The starting design was a nanobody of 120 residues, set against an SCP2 domain-containing protein from an unclassified Hyphomicrobium.

Target sequence: MIGLFERLPALVEANADLVKRGRFLSTDFALVVGATPLLVRVEAGRVTSVARGPFLLRPWTFSITAAPETWLKLLKPVPDPGTHDLMALSKVGLARIEGNLQPFMANLQVIKDIVTAPRALM

Starting nanobody: QVQLVESGGGLVQPGGSLRLSCAASGFTFSIDTMSWVRQAPGEGFEWVSSINDGGRVNDGDSAKGRFTTSRDDAKNTLYLQMSNLQPEDTGVYYCATSERLSYGNHRLSWGQGTQVTVSS

The two are predicted to dock like this:
């Protein structure tokens, strides 16, 4: 699971449409897999790094937290209804979305497409 | 427990108008940022607008010039006035809150949605 997210820089770079659609997004956010935070840096729509925790000072703007099994359900190539989207997971309480939520809300589709990019490897 | 109940959706023709409402309970509505989010059939979620506790509105691209977001803190109600609706505005419209948990931290909470269908 964590290794799939560590592939995000290459996966997002390979998707020119996604980079273009996200070009005004620059943010740091955490993908928290169980208890393990992954710090994802986005610069102008490109994922420039993914760093595995722990982190002393929580160096991210917002976080998305779910159990490893929940992340696996989201990343299925054809995910089941209710586990197909971050917002759907949030609605049923399987994912927590916390922090400064403005960049997340303003860029929902771009962030979803970044986080689900590992589906290409499934 | 946070409860958000959307209403006011329906079928309208292109160019039409709708007013959506979101009744809120189970939290201190007046101090939270409230948002409208929509999902078109077969698509992901799109942010429509947000309104903070001071009444400042930030609109997404789809809302600018056509939709007006407002809140009534005395009634714990969020509103979305939609005008000049087009077929691409079809979808389920959700009310969401950035529920204040502690100083400097918030959590996203959702309503069940109301259907808006724009069709000739």
């Amino acid at each position: 699971m964590i290794g799939l997210f560590e592939r995000l820089p290459a996966l997002v770079e390979a998707n020119a449409d996604l980079v273009k659609r996200g070009r005004f997004l620059s943010t740091d956010f955490a993908l928290v897999v169980g208890a393990t935070p992954l710090l994802v840096r986005v610069e102008a729509g490109r994922v420039t790094s993914v760093a595995r925790g722990p982190f002393l000072l929580r160096p991210w703007t917002f976080s998305i937290t779910a159990a490893p099994e929940t992340w696996l359900k989201l990343l299925k190539p054809v995910p089941d209804p209710g586990t197909h989207d971050l917002m759907a997971l949030s609605k049923v309480g399987l994912a927590r979305i916390e922090g400064n939520l403005q960049p997340f809300m303003a860029n929902l589709q771009v962030i979803k497409d970044i986080v689900t990019a590992p589906r290409a490897l499934m | 427990q946070v409860q958000l109940v959307e209403s006011g959706g329906g079928l309208v023709q292109p160019g039409g108008s709708l007013r959506l409402s979101c009744a809120a309970s189970g939290f201190t509505f007046s101090i939270d940022t409230m948002s409208w989010v929509r999902q078109a059939p077969g698509e992901g979620f799109e942010w429509v607008s947000s309104i903070n506790d001071g009444g400042r509105v930030n609109d997404g691209d789809s809302a600018k010039g056509r939709f007006t977001t407002s809140r009534d803190d005395a009634k714990n109600t969020l509103y979305l006035q939609m005008s000049n609706l087009q077929p691409e505005d079809t979808g389920v419209y959700y009310c969401a809150t950035s529920e204040r948990l502690s100083y400097g931290n918030h959590r996203l909470s959702w309503g069940q949605g109301t259907q808006v269908t724009v069709s000739s």

Every structure and binding effect described here was computed, not measured. Numbering runs sequentially along each chain rather than following an antibody scheme.

The nanobody sat with CDR3 along the edge of a target strand, its H106 and L108 making backbone hydrogen bonds with the target's G99 and I97. The L108 side chain nestled among target M87, I97, L101 and M105. Framework residues covered the neighboring helices: F45, Y94 and W110 lay over the target's M87 and K91, and W47 over its M105, A106 and L108. Each candidate was built from the template, the best design up to that point.

## Candidate 1: L108P

Carrying L108P, the nanobody was predicted to bind more weakly than the template. This CDR3 leucine had both packed into a hydrophobic patch and bonded to the backbone of target I97. Proline is shorter and has no amide hydrogen to donate, so it may have compromised both jobs, though the model gave no reliable pose to check.

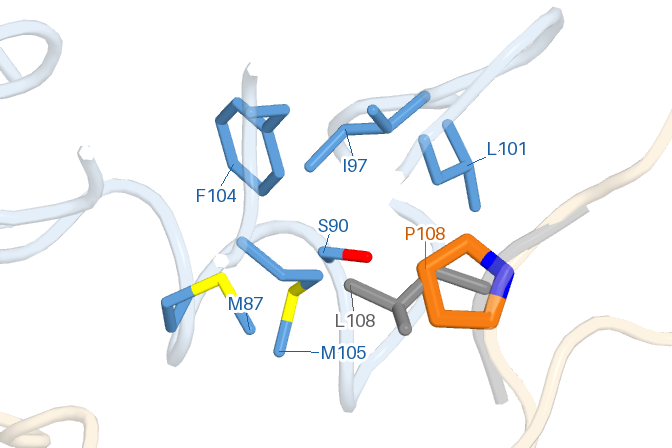
L108P near target M87, I97, L101 and M105, with the old side chain in gray, the new one in orange and target residues in blue. The close-ups each come from a single predicted structure, whose polar contacts are dashed; only those that persist from model to model count as bonds in the text.

## Candidate 2: L108F

Relative to the template, L108F seemed to disfavor complex formation in the model, and the nanobody could not be placed with confidence. Phenylalanine keeps leucine's hydrophobicity and backbone amide, which suggested that its flat, rigid ring was the wrong shape for the patch.

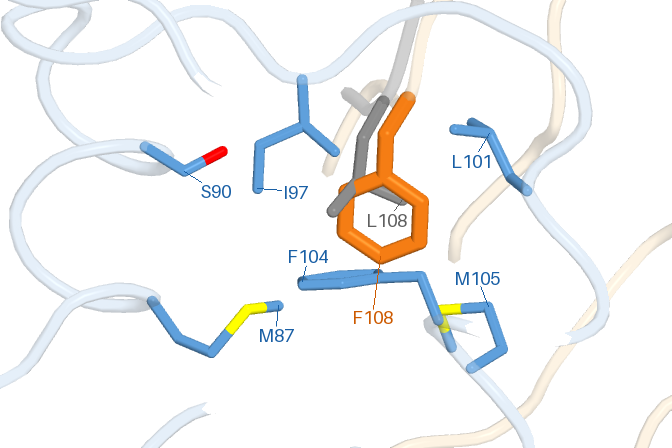
L108F with target M87, I97, L101, F104 and M105.

## Candidate 3: R107V/L108V

For R107V/L108V, the computed verdict was an impaired binder. Arginine had rested against target E98, beside the leucine's patch, and with two short valines the pose became uncertain. Lost charge or lost reach could have been responsible, but the swaps could not be judged separately.

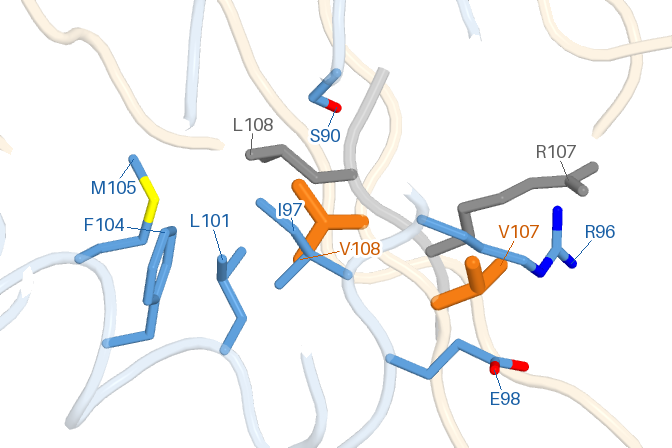
R107V/L108V with target R96, I97, E98, L101 and M105.

## Candidate 4: H106Y

As far as predicted binding went, H106Y was about neutral. Tyrosine kept this CDR3 position's backbone bond to target G99, which needs no particular side chain. It added packing on target L101, while the nanobody's L108 lost touch with target M87, perhaps an even trade. The template kept histidine.

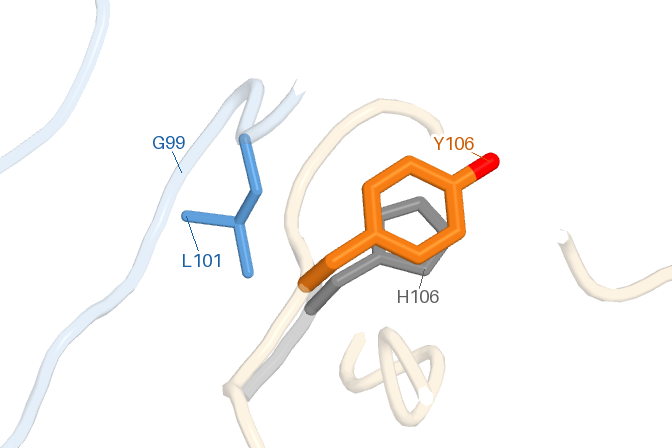
H106Y beside target G99 and L101.

## Candidate 5: L108Y

With L108Y, the nanobody was expected to be a far weaker binder. Leucine's snug contacts gave way to no dependable pose. Tyrosine likely shared phenylalanine's shape problem and added a hydroxyl that would be costly to bury among hydrophobic side chains.

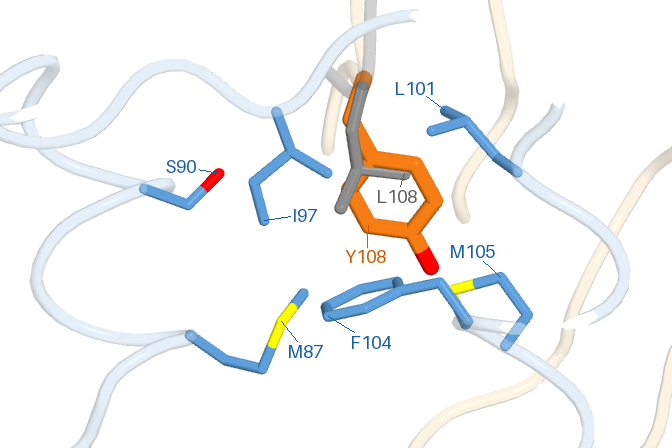
L108Y with target M87, I97, L101, F104 and M105.

## Candidate 6: S50L

S50L appeared to work against the modelled complex. This CDR2 serine had made no consistent contact with the target, yet leucine left the binding arrangement unresolved. The contacts did not explain why, although a small residue may simply have left room that the interface needed.

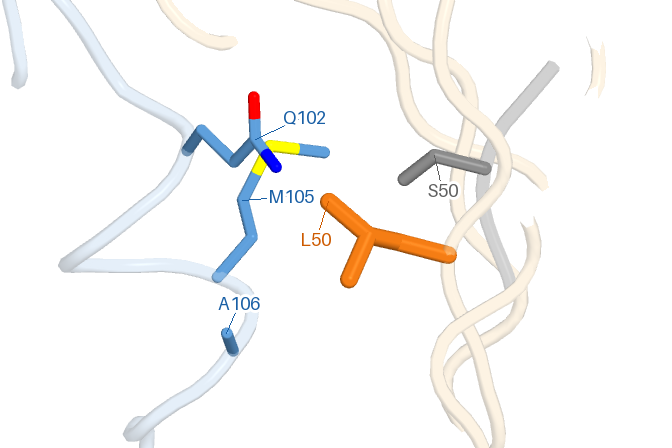
S50L near target Q102, M105 and A106.

## Candidate 7: N58R/H106N

The predicted verdict on N58R/H106N was a greatly improved binder. In CDR2, asparagine had only grazed target Q102, and the longer arginine packed against it. In CDR3, N106 kept the backbone pairing with target G99, added another hydrogen bond to that residue's backbone and packed on target L101.

Asparagine's small amide suits an exposed backbone, but neither swap was tested alone, so the credit belonged to the pair. Both entered the template.

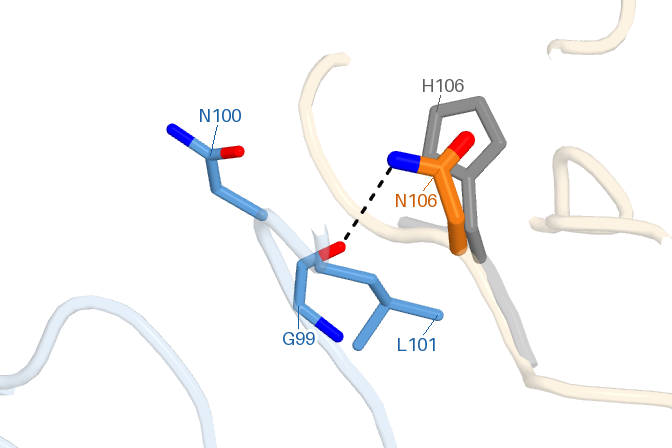
The H106N swap beside target G99, N100 and L101.

## Candidate 8: S35M/L108W

For binding the target, S35M/L108W was predicted to be severely detrimental. The CDR1 serine had just brushed target M105, while the nanobody's L108 filled its usual patch, here including target F104. No trustworthy pose emerged. Tryptophan was the natural suspect after the other aromatics at 108, but methionine's share remained unknown.

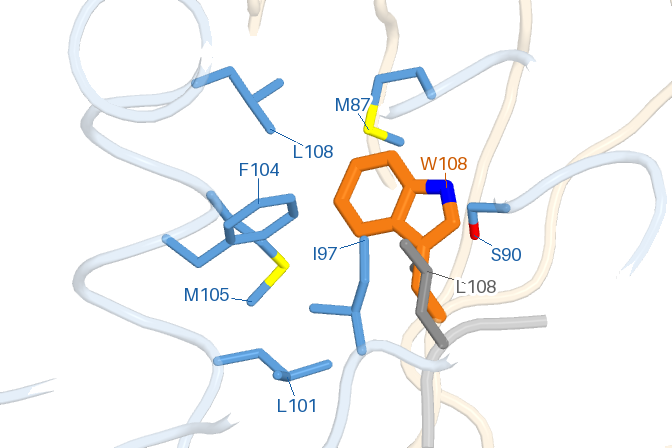
The L108W swap with target M87, I97, L101, F104, M105 and L108.

## Candidate 9: S35F

Carrying S35F, the nanobody was predicted to be a far stronger binder. Where serine had scarcely reached target M105, phenylalanine packed on both M105 and L101, apparently filling a gap against the helix's hydrophobic face.

Nearby, the nanobody's V37 gained contact with target M105, and its S50 formed a hydrogen bond to target Q102. Its F45 lost contact with target D85, and N106 gave up its extra bond to target G99. S35F joined the template.

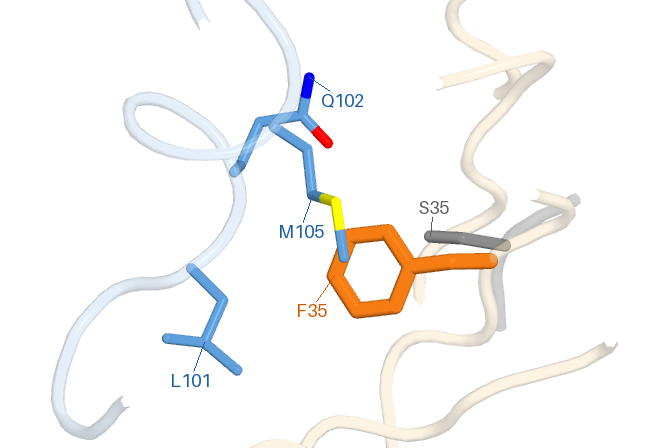
S35F with target L101, Q102 and M105.

## Candidate 10: F35Y

Compared with the new template, F35Y seemed to disfavor the modelled complex. Tyrosine still touched target M105 but no longer L101, and the nanobody's W110 stopped packing on target S90. The only chemical difference was a hydroxyl, which presumably kept the ring from settling into a nonpolar space.

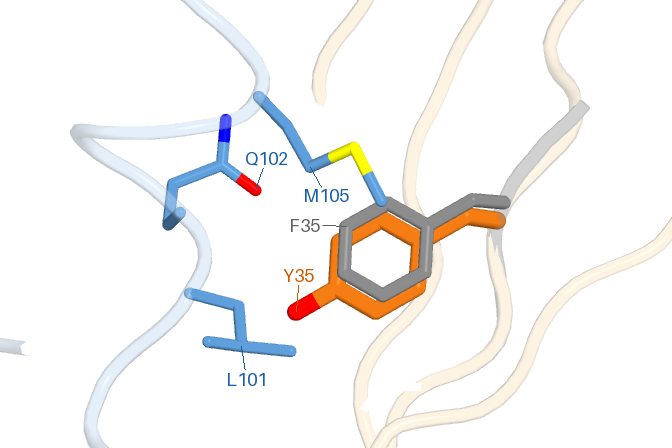
F35Y with target L101, Q102 and M105.

## Candidate 11: F35I

F35I drew a computed verdict of a badly impaired binder. Isoleucine also held on to target M105 and lost L101. The damage spread into the framework, where V37 came off target M105 and W47 came off both M105 and A106. Hydrophobicity alone was apparently not enough without the ring's reach and shape.

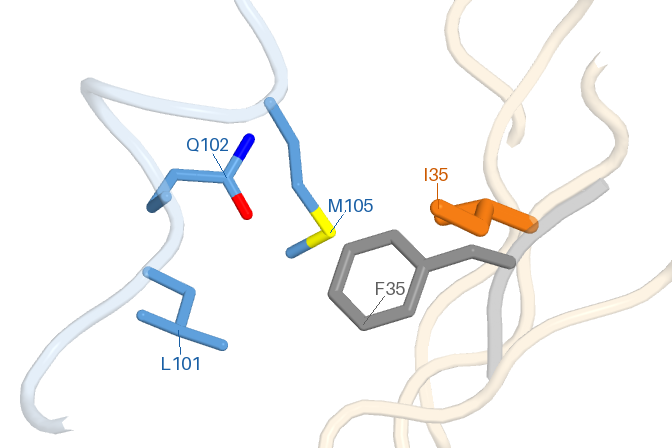
F35I with target L101, Q102 and M105.

## Candidate 12: S50R

In terms of predicted binding, S50R was highly detrimental. Arginine hydrogen-bonded to target Q102 just as serine had, but its neighbors suffered: F35 lost target L101, V37 lost target M105 and R58 lost target Q102. Together with S50L, this suggested that position 50 had little room for a larger side chain.

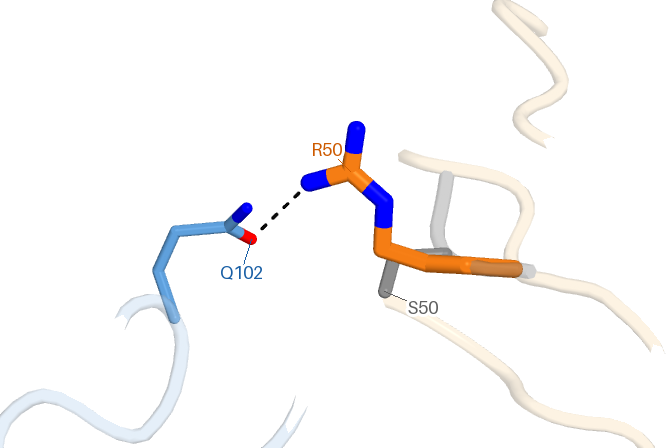
S50R beside target Q102.

## Candidate 13: R107F

With R107F, the nanobody was expected to bind much more weakly. Arginine had packed on the target strand's R96 and E98, forming a salt bridge with E98 despite the like charge of R96. Phenylalanine kept the packing but could not pair with the acid.

The nanobody's F35 picked up target Q102, but V37 lost target M105, N105 lost its hydrogen bond to the backbone of target G99, and W110 stopped packing on target S90. The salt bridge was probably worth more than relief from the nearby repulsion.

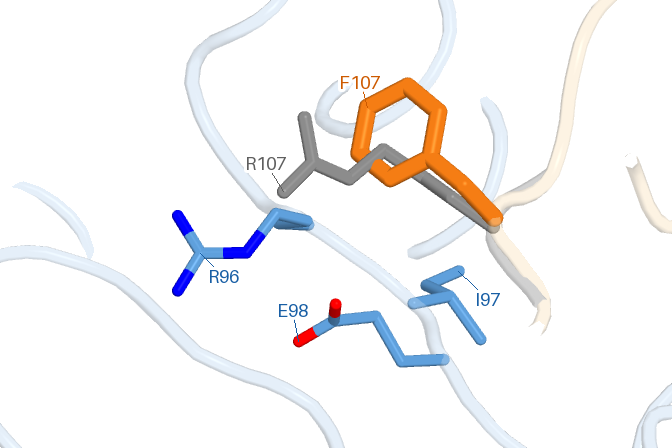
R107F with target R96, I97 and E98.

## Candidate 14: S98N

Relative to the template, S98N seemed to hinder complex formation in the model. This CDR3 serine had only skimmed target G99 and L101, whereas asparagine packed on L101. With nothing lost elsewhere, the contacts did not account for the decline, though pressing a polar amide against a leucine may have carried a cost.

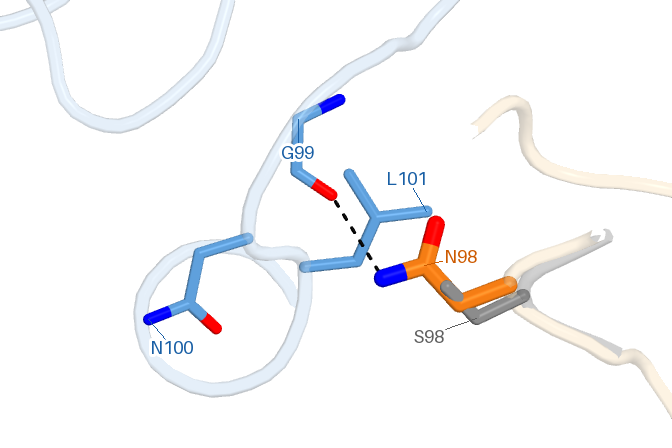
S98N near target G99, N100 and L101.

## Candidate 15: R58Q

The computed verdict for R58Q was a roughly equivalent binder. Glutamine packed on target Q102 as arginine had, which suggested that this contact called for reach rather than positive charge. Arginine stayed in the template.

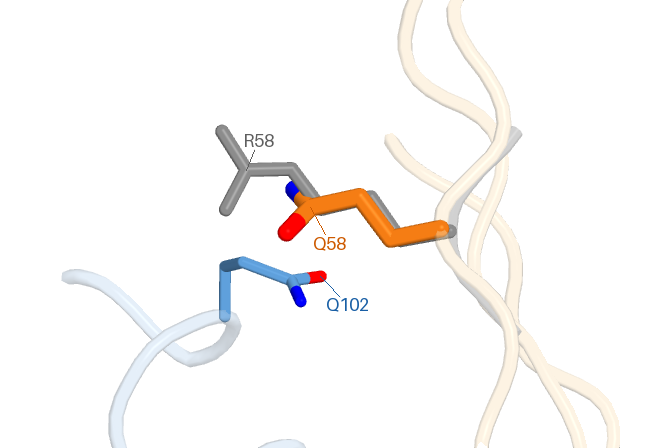
R58Q beside target Q102.

## Candidate 16: L108G

As far as binding went, L108G was predicted to be very harmful, and the model found no convincing pose. Glycine removed the side chain that had packed on target M87, I97, L101 and M105. It probably also loosened the stretch of backbone that paired with I97.

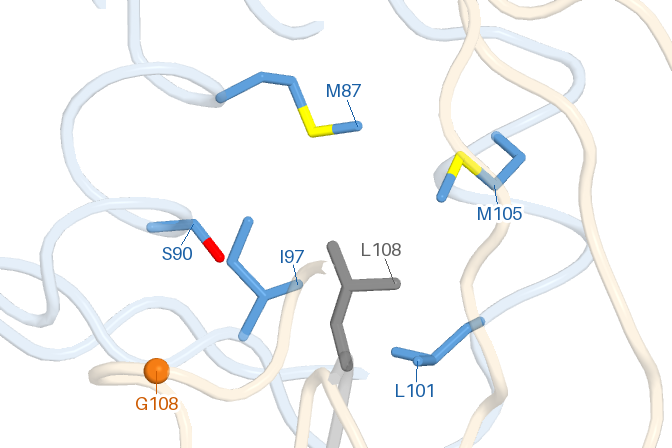
L108G laid onto the template's pose, with target M87, S90, I97, L101 and M105.

## The final design

The best design overall carried S35F/N58R/H106N. It was predicted to bind far better than the starting nanobody, with a confidently modelled interface.

Final nanobody: QVQLVESGGGLVQPGGSLRLSCAASGFTFSIDTMFWVRQAPGEGFEWVSSINDGGRVRDGDSAKGRFTTSRDDAKNTLYLQMSNLQPEDTGVYYCATSERLSYGNNRLSWGQGTQVTVSS

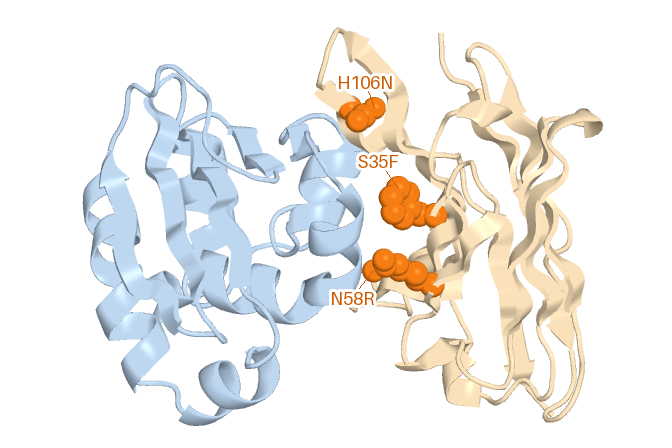
The whole final complex, with the target in pale blue, the nanobody in pale orange and the side chains that differ from the start as orange spheres.

## What this target wants

The predictions favored a close hydrophobic fit around the target's M87, I97, L101 and M105. On the nanobody, that meant leucine at 108, where every replacement, smaller or larger, fared worse. It also meant phenylalanine at 35, the only residue seen there to reach both target L101 and M105. Framework residues V37, F45, W47, Y94 and W110 completed the cover over the helices, although none was varied.

Along the target's strand and adjoining loop, the predictions favored CDR3 backbone pairing with I97 and G99, with arginine at 107 to meet target E98. Position 106 tolerated several side chains, with asparagine in the best design. Near target Q102, the preferred arrangement was a small serine at 50 and a long polar residue, arginine or glutamine, at 58.

The swaps to avoid, by these predictions, were those that reshaped L108, added bulk at 50, put tyrosine or isoleucine at 35, traded the charge at 107 for a hydrophobic group, or enlarged S98 to asparagine.